Interviewer: How does a small helical protein grip a surface where aromatic rings, exposed backbone and charged side chains lie close together? That is the problem on this ricin B lectin domain-containing protein from Actinomycetes.

The target sequence is: MESWYPQQAAVRIVNRNSGLELGVAGASPDFGGAVVQQSADSSVNHQWQLVAAENGYYKIFNRNSGLVLGINGASTAAGATALQWGDTLTADHLWRVVDAGGGYRKLVNKNSGLVLGVKDGSKTSGAATLQWNDTGTLDHQWSLVQVG

The starting design, a 76-residue minibinder, is: MASFEAILELALEIVREARKINEEAVERLYKELREEFSSEDVFRISIKFAELINNPEISDEEAKRRLRAFLRELEQ

Folding the sequences together gives this model.
Amino acid sequence: MESWYPQQAAVRIVNRNSGLELGVAGASPDFGGAVVQQSADSSVNHQWQLVAAENGYYKIFNRNSGLVLGINGASTAAGATALQWGDTLTADHLWRVVDAGGGYRKLVNKNSGLVLGVKDGSKTSGAATLQWNDTGTLDHQWSLVQVG
Amino acid sequence: MASFEAILELALEIVREARKINEEAVERLYKELREEFSSEDVFRISIKFAELINNPEISDEEAKRRLRAFLRELEQ
């Protein structure tokens, strides 16, 4: 399988529905910082690096904190919120990047098989992200935009 | 008798403790990193560590050697 982002610079992860960027609330550097969609800015808090792991999965590191995108409590439930955490080498910190058409991608959590989305399909800055069943809605789709 | 229930709970505790041990180690690692390095360097170290650990062709000893060299460069 061809790697999506081997040896690449950081990306912004932009929600197809809202146009907002994935970031960590308050630019928290801490474990458990809530991962949310936010109005675009130039901060490293909105920059993520995908690092190839085995079997076509990636770890997704926040540039501000050095922590990985994960799911609260390593839950397999739909609706479990996304947060940043220290990489415990567990499946909830592994994501597959799946083509969604139009240059967009779905981010599928290895642990749950669910996709990253925005709570209630919100277009509001600050809205929580979570894992959900893939319903084909635009808030489950993301553009990975290379940071220059 | 509660002996079967106790055995099942100990088995589940072993699984939970393995995860907890990793979490505690990672928490200690990041506490130490933030005390010594800037946030940008913490990020770079995190990426380097992940690259080394994710590559099955690199032994633990080789990963350790490469990480040590990388950390020395950051202190320059």
């Amino acid at each position: 399988m061809e790697s999506w982002y081997p040896q690449q610079a950081a990306v912004r992860i932009v929600n197809r529905n809202s146009g907002l960027e994935l970031g960590v609330a308050g630019a928290s550097p801490d474990f458990g910082g809530a991962v949310v969609q936010q109005s675009a800015d130039s901060s490293v808090n909105h920059q993520w690096q995908l690092v190839a792991a085995e079997n076509g999965y990636y770890k997704i590191f926040n540039r501000n904190s050095g922590l990985v995108l994960g799911i609260n409590g390593a839950s397999t439930a739909a609706g479990a919120t996304a947060l940043q955490w220290g990489d415990t080498l567990t499946a909830d910190h592994l994501w597959r990047v799946v083509d969604a058409g139009g240059g967009y991608r779905k981010l599928v959590n290895k642990n749950s098989g669910l996709v990253l989305g925005v709570k209630d399909g919100s277009k509001t800055s600050g809205a929580a992200t979570l894992q959900w069943n893939d319903t084909g809605t635009l808030d489950h789709q993301w553009s990975l935009v290379q940071v220059g | 008798m509660a002996s079967f229930e106790a055995i099942l709970e100990l088995a589940l505790e072993i699984v939970r403790e393995a995860r907890k041990i990793n979490e505690e180690a990672v928490e200690r690692l990041y506490k130490e990193l933030r005390e010594e390095f800037s946030s940008e360097d913490v990020f770079r170290i995190s990426i380097k560590f992940a690259e080394l650990i994710n590559n099955p062709e690199i032994s633990d000893e080789e990963a350790k050697r490469r990480l040590r060299a990388f950390l020395r460069e950051l202190e320059q």

Designer: It has to cover the greasy parts while giving polar groups suitable partners, and it meets this site with its second and third helices. All structures and outcomes here are computed, not measured. Replacements are always in the binder, and the residues they touch belong to the target. Each mutant is built on and compared with the reference, the best design so far.

Interviewer: Take Ser39Met with Phe43Asn, in helix 3. Ser39 grazes the target's Arg63 and Asn64, while Phe43 rests against Gln49, Asn62, Arg63 and Gly66. Would this mature affinity?

Designer: No, predicted affinity erodes, and no reliable bound arrangement emerges. Trading a broad ring for a small amide plausibly costs packing, though either replacement could contribute.

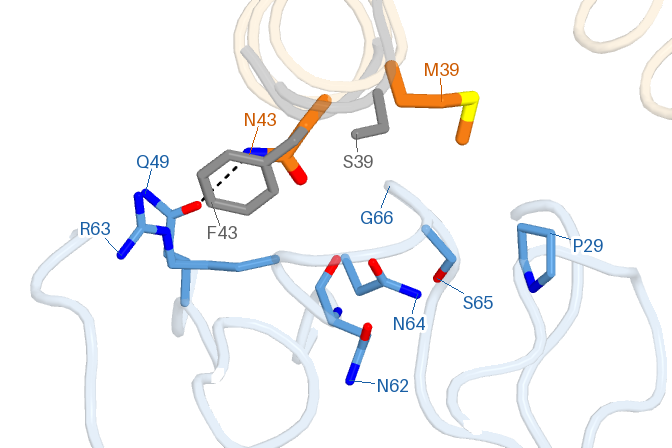
Phe43Asn and Ser39Met near the target's Gln49, Arg63 and Asn64, with old side chains gray, new ones orange and target residues blue. In every panel, a dashed line is a polar contact in that particular model; some don't hold up in repeat predictions, and the text doesn't count them.

Interviewer: Arg34 in helix 2 hydrogen-bonds to the backbone of the target's Pro29, and Ala50 in helix 3 sits against Phe61. Is Arg34Glu with Ala50Met enhancing, neutral or detrimental?

Designer: Strongly detrimental in the prediction, with no trustworthy placement. Glutamate cannot donate arginine's hydrogen bond, and methionine may be too bulky where alanine fits.

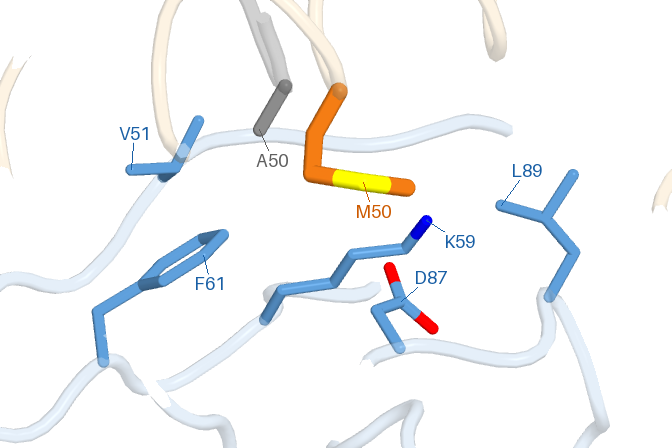
Ala50Met with the target's Val51, Lys59 and Phe61.

Interviewer: Next, Phe43Arg with Asn54Val. Phe43 covers its patch around Arg63, and Asn54 in helix 3 touches the target's Ala53 and hydrogen-bonds to Lys59 and the Ala52 backbone. Is this a stronger binder?

Designer: No, it is predicted to be much weaker, and its position is uncertain. Arginine would bring positive charge beside the target's Arg63, while valine gives up side-chain hydrogen bonding.

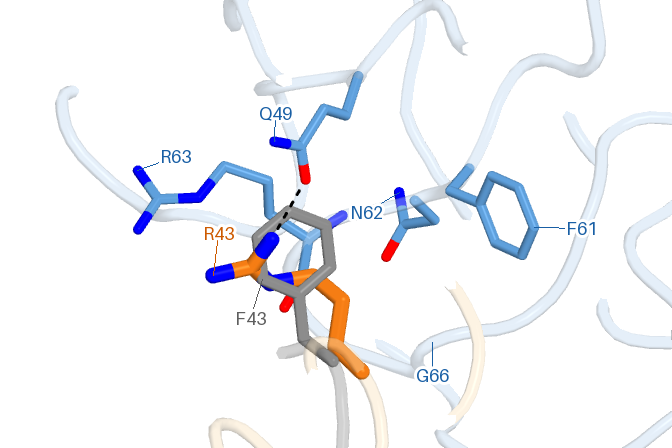
Phe43Arg with the target's Gln49, Phe61 and Arg63.

Interviewer: Glu23 in helix 2 leans on the target's Trp85 and Thr88, and Arg34 bonds to the Pro29 backbone. What would you anticipate from Glu23Lys with Arg34Lys?

Designer: A predicted decline. Lys23 keeps Thr88 but leaves Trp85, and Lys34 swaps the backbone bond for a salt bridge with the target's Asp30. That exposed charge pair apparently cannot make up for the losses.

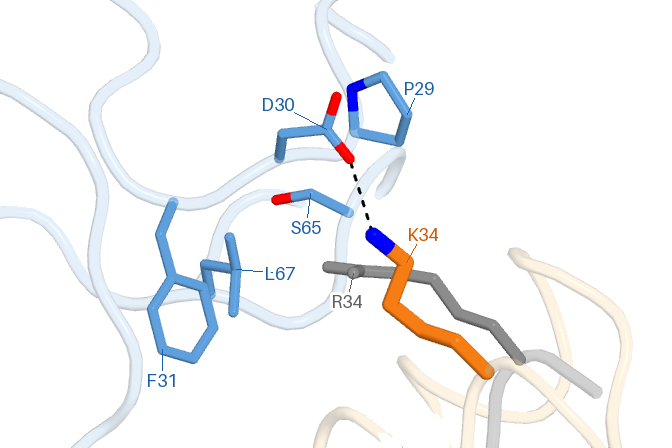
Arg34Lys with the target's Pro29, Asp30 and Phe31.

Interviewer: Tyr30 in helix 2 lies against the target's Phe31, Gly66 and Leu67, and hydrogen-bonds to the Gly66 backbone. Does Tyr30Lys mature affinity?

Designer: No, computed affinity erodes sharply, and the binder finds no convincing seat. This single replacement suggests the ring matters: a flexible, charged lysine is poor cover for phenylalanine and leucine.

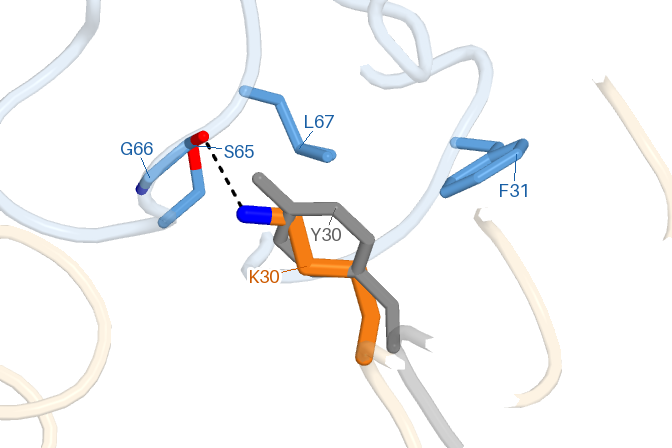
Tyr30Lys with the target's Phe31, Gly66 and Leu67.

Interviewer: How would you classify Glu23Asp, which shortens the side chain touching the target's Trp85 and Thr88?

Designer: As enhancing, by prediction, so it becomes the reference. Asp23 lets go of Thr88 but still packs against Trp85 and now hydrogen-bonds to it. The shorter acid probably positions its carboxylate better for the indole NH.

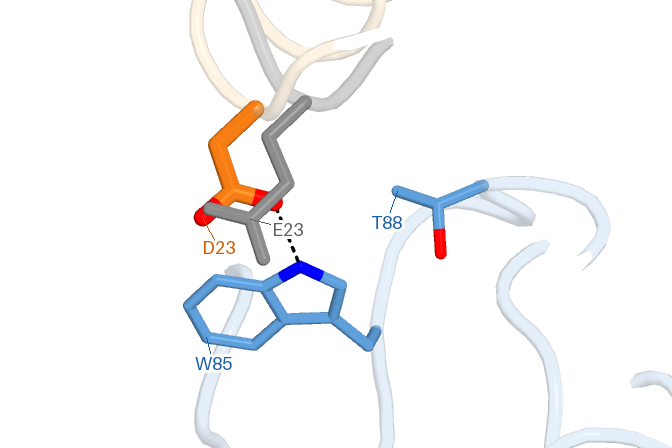
Glu23Asp with the target's Trp85 and Thr88.

Interviewer: Ser46 in helix 3 touches the target's Phe61 and Gly66 and bonds to the Gly66 backbone, which Phe43 also lies against. Is Phe43Gln with Ser46Asn stronger?

Designer: No, much weaker in the prediction, without a dependable complex. Asparagine may crowd serine's space and glutamine lacks the ring's flat face, but this pair cannot separate those effects.

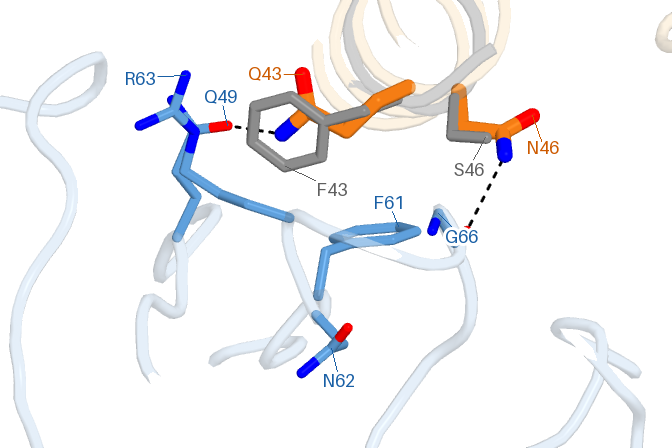
Phe43Gln and Ser46Asn with the target's Gln49, Phe61 and Gly66.

Interviewer: Glu27 in helix 2 rests on the target's Phe31, and Val42 in helix 3 just brushes Ser65. What do you expect from Glu27Thr with Val42Leu?

Designer: A steep predicted decline, with no clear binding position. Those modest contacts do not explain so large an effect, although threonine is shorter and less comfortable in helices.

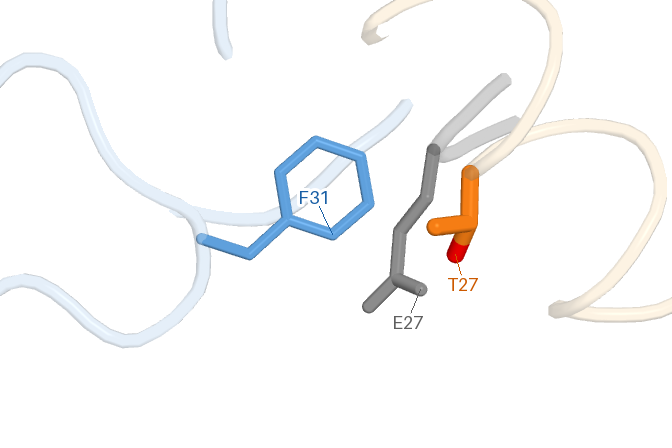
Glu27Thr with the target's Phe31.

Interviewer: Consider Glu27Lys with Phe43Asn, changing that same Phe31 contact and the ring over Gln49, Asn62, Arg63 and Gly66. Is that affinity-maturing?

Designer: No, modelled affinity erodes. Lys27 touches Phe31 and Trp85, while Asn43 hydrogen-bonds to Gln49 and the Asn62 backbone and still meets Arg63 and Gly66. However, the binder's Glu40 loses its salt bridge with Arg63. The new hydrogen bonds may simply not repay the lost ring and charge pair.

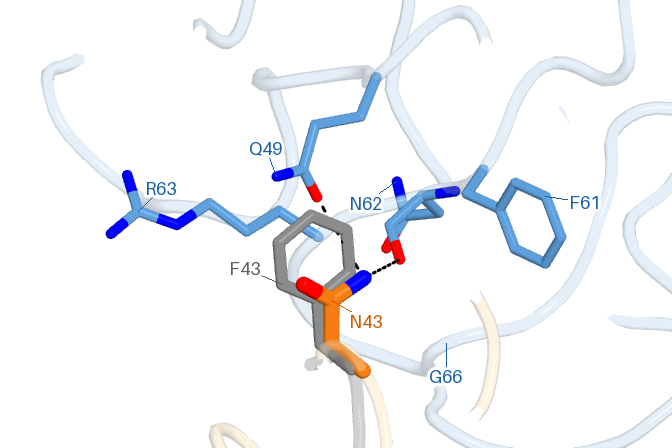
Phe43Asn with the target's Gln49, Asn62, Arg63 and Gly66.

Interviewer: In the reference, Arg34 bonds to the backbones of the target's Pro29 and Ser65, and Phe43 has its usual neighbors. Classify Arg34Tyr with Phe43Arg.

Designer: Heavily detrimental, as computed, and no credible complex forms. Tyrosine is unlikely to reproduce both backbone bonds, and arginine at 43 would again face the target's Arg63.

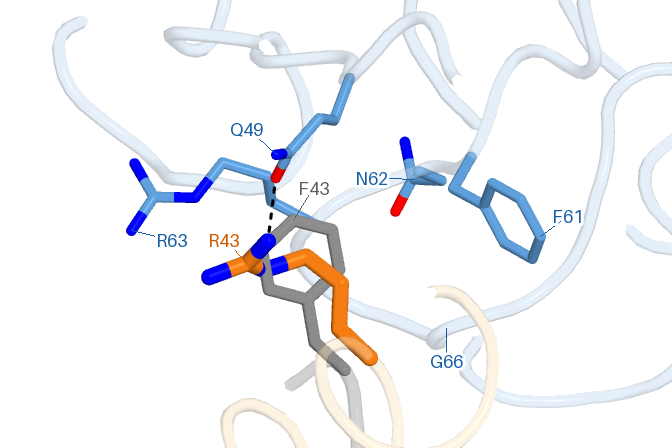
Phe43Arg with the target's Asn62, Arg63 and Gly66.

Interviewer: Is Phe43Gln alone a stronger binder, changing only the residue over Gln49, Asn62, Arg63 and Gly66?

Designer: No, it is predicted to be far weaker and cannot be placed with confidence. Glutamine therefore does harm without help from Ser46Asn, perhaps because burying its amide costs more than it returns.

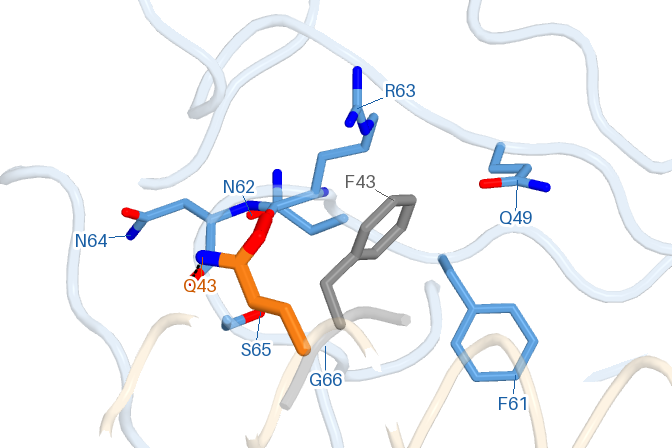
Phe43Gln with the target's Gln49, Asn62, Arg63 and Gly66.

Interviewer: And what would you anticipate from Phe43Val on that same patch?

Designer: Essentially no predicted change, so the reference stays. Val43 touches only Arg63 and Gly66. Elsewhere, the binder's Glu40 loses its salt bridge and its Asn54 gains packing against Lys59. This suggests that nonpolar character at 43 matters more than the ring itself.

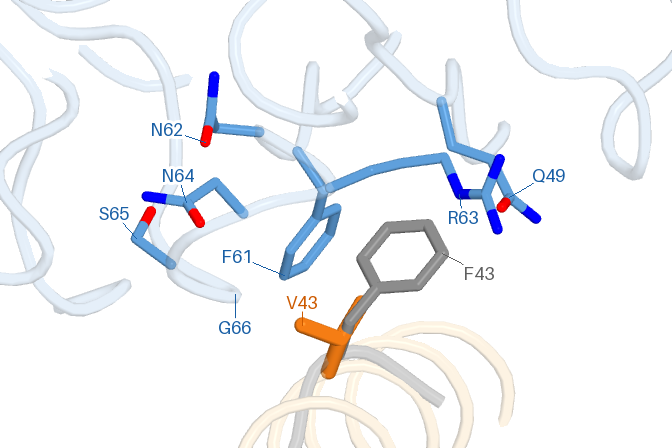
Phe43Val with the target's Gln49, Arg63 and Gly66.

Interviewer: Ser39 skims the target's Asn64, and Asn54 touches Ala53 while bonding to Lys59 and the Ala52 backbone. Would Ser39Glu with Asn54Tyr mature affinity?

Designer: No, expected affinity erodes. Glu39 only grazes Pro29 and Asn64, and Tyr54 lies against Leu89, giving up both hydrogen bonds. The binder's Glu40 also loses Arg63. Those lost polar contacts seem the likely cost.

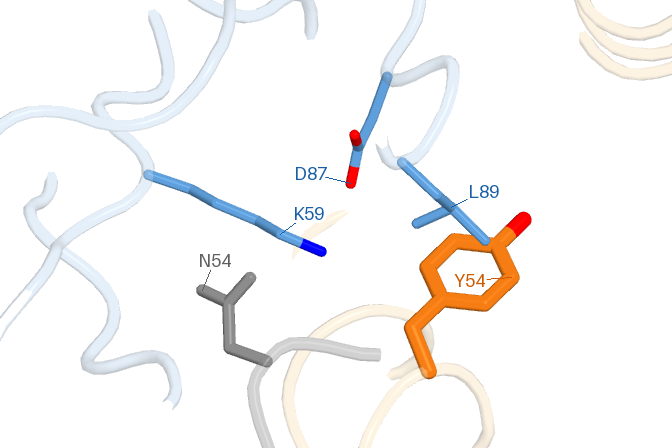
Asn54Tyr with the target's Lys59, Asp87 and Leu89, the old binder laid onto the new pose.

Interviewer: Lys48 in helix 3 has no lasting target contact, while Asn54 has those bonds to Lys59 and Ala52. How do you classify Lys48Ala with Asn54Asp?

Designer: Strongly enhancing in the prediction, and both carry forward into the new reference. Asp54 forms a salt bridge with Lys59, despite lying near the target's like-charged Asp87. Ala48 makes no steady contact. The binder's Phe43 gains Phe61 and its Ile53 gains Asp87, while Val26 loses Gly86 and Tyr30 loses its Gly66 hydrogen bond. The salt bridge is an attractive explanation, but neither replacement appears alone.

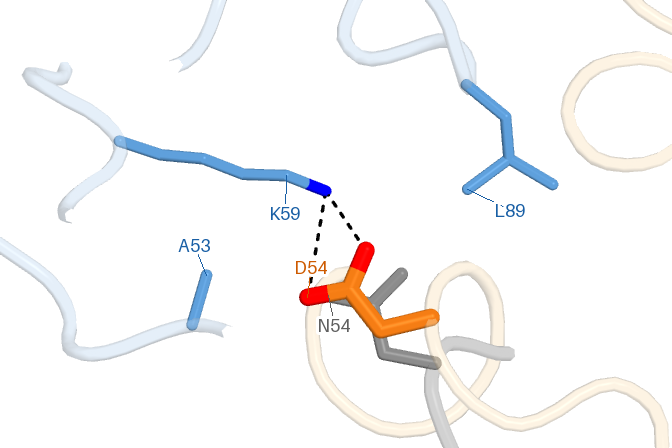
Asn54Asp with the target's Ala53, Lys59 and Leu89, the old binder laid onto the new pose.

Interviewer: Leu8 in helix 1 has no steady contact with the target. Is the Leu8Val mutant stronger?

Designer: No, it is predicted to bind about as well and is not kept. Val8 also stays clear of the target, so the interface presumably feels little difference.

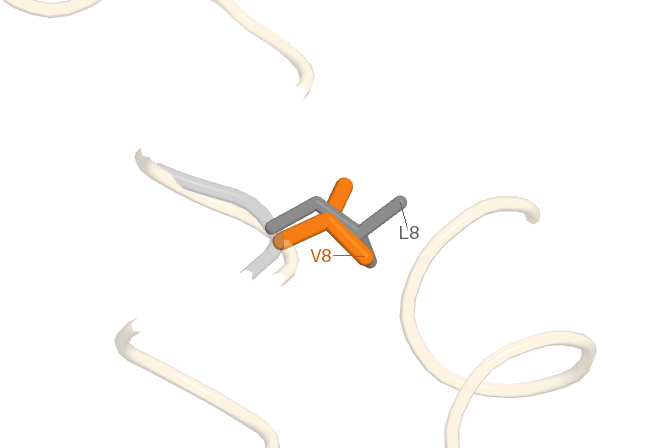
Leu8Val, with no target residue close enough to draw.

Interviewer: Phe43 now touches the target's Gln49, Phe61, Asn62, Arg63 and Gly66. What do you anticipate from Phe43Thr?

Designer: A large predicted decline. Thr43 packs against Arg63 and Gly66 and hydrogen-bonds to both backbones, but reaches none of the other three. Threonine resembles valine in shape, so polarity may be the trouble, although valine was judged against an earlier reference.

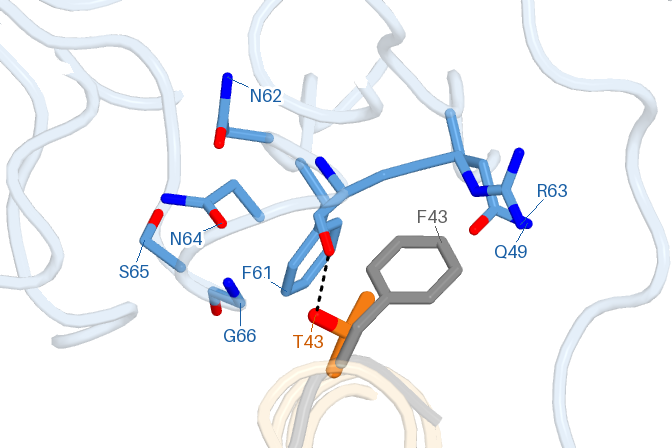
Phe43Thr with the target's Gln49, Phe61, Arg63 and Gly66.

Interviewer: Glu73 in helix 4 makes no persistent target contact. Does Glu73Arg mature affinity?

Designer: No, predicted affinity stays flat, and the reference stands. Arg73 finds no steady partner either, which probably explains why reversing the charge matters so little.

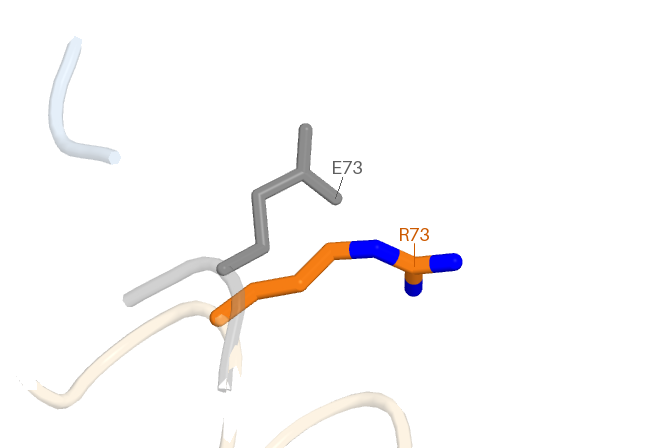
Glu73Arg, with no target residue close enough to draw.

Interviewer: Ile47 in helix 3 packs against the target's Val51 and Phe61, and Asp54 pairs with Lys59 near Asp87. Classify Ile47Glu with Asp54Met.

Designer: Severely detrimental by prediction, with no reliable docking. It would put a charge on a greasy patch and remove a salt bridge, and either could be responsible.

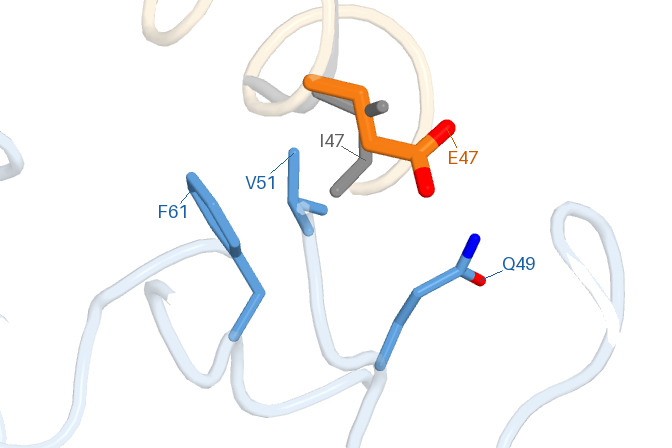
Ile47Glu with the target's Gln49, Val51 and Phe61, the mutant laid onto the earlier design's pose.

Interviewer: Neither the binder's Met1, at the start of the chain, nor Glu75 in helix 4 steadily touches the target. Is Met1Ser with Glu75Leu stronger?

Designer: Yes, it is predicted to be stronger and becomes the reference. Neither new residue makes a steady contact, so the contacts do not explain the gain.

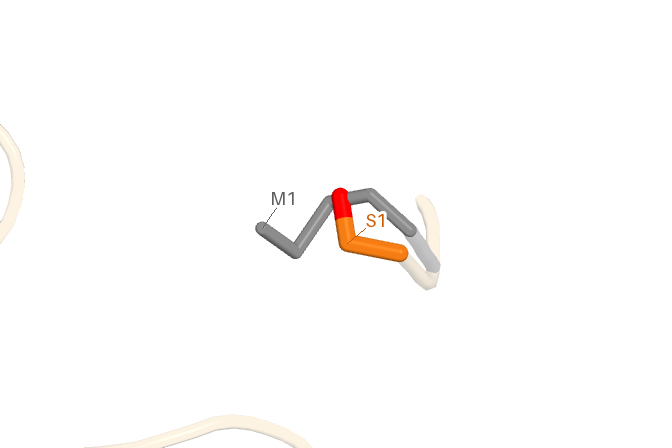
Met1Ser, with no target residue close enough to draw.

Interviewer: Which design comes out best overall?

Designer: That one, carrying Met1Ser, Glu23Asp, Lys48Ala, Asn54Asp and Glu75Leu. It is predicted to bind far better than the start, with a confidently modelled interface.

Its sequence is: SASFEAILELALEIVREARKINDEAVERLYKELREEFSSEDVFRISIAFAELIDNPEISDEEAKRRLRAFLRELLQ

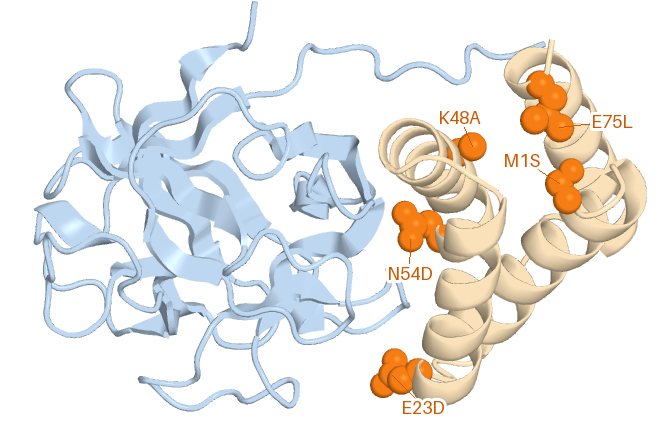
The whole final complex, with the target pale blue, the binder pale orange and side chains that differ from the start as orange spheres.

Interviewer: So what does this target want from a binder?

Designer: The predictions favor nonpolar packing in the middle with well-placed polar partners around it. On helix 2, they favor Tyr30 over the target's Phe31 and Leu67, and a short acid at 23 to bond with Trp85. The binder's Val26 and Glu27 also cover Phe31, and its Arg34 reaches the Pro29 backbone and Asp30.

On helix 3, they favor a nonpolar residue at 43, phenylalanine or, on an earlier reference, valine. The best design keeps small Ser46 and Ala50 and greasy Ile47 against the target's Phe61, and pairs Asp54 with Lys59, though the evidence for these comes from double mutants.

The predictions argue against lysine at 30, polar or charged residues at 43, and probably charge at 47 or bulk at 46 and 50. On this surface, new hydrogen bonds do not appear to repay lost packing.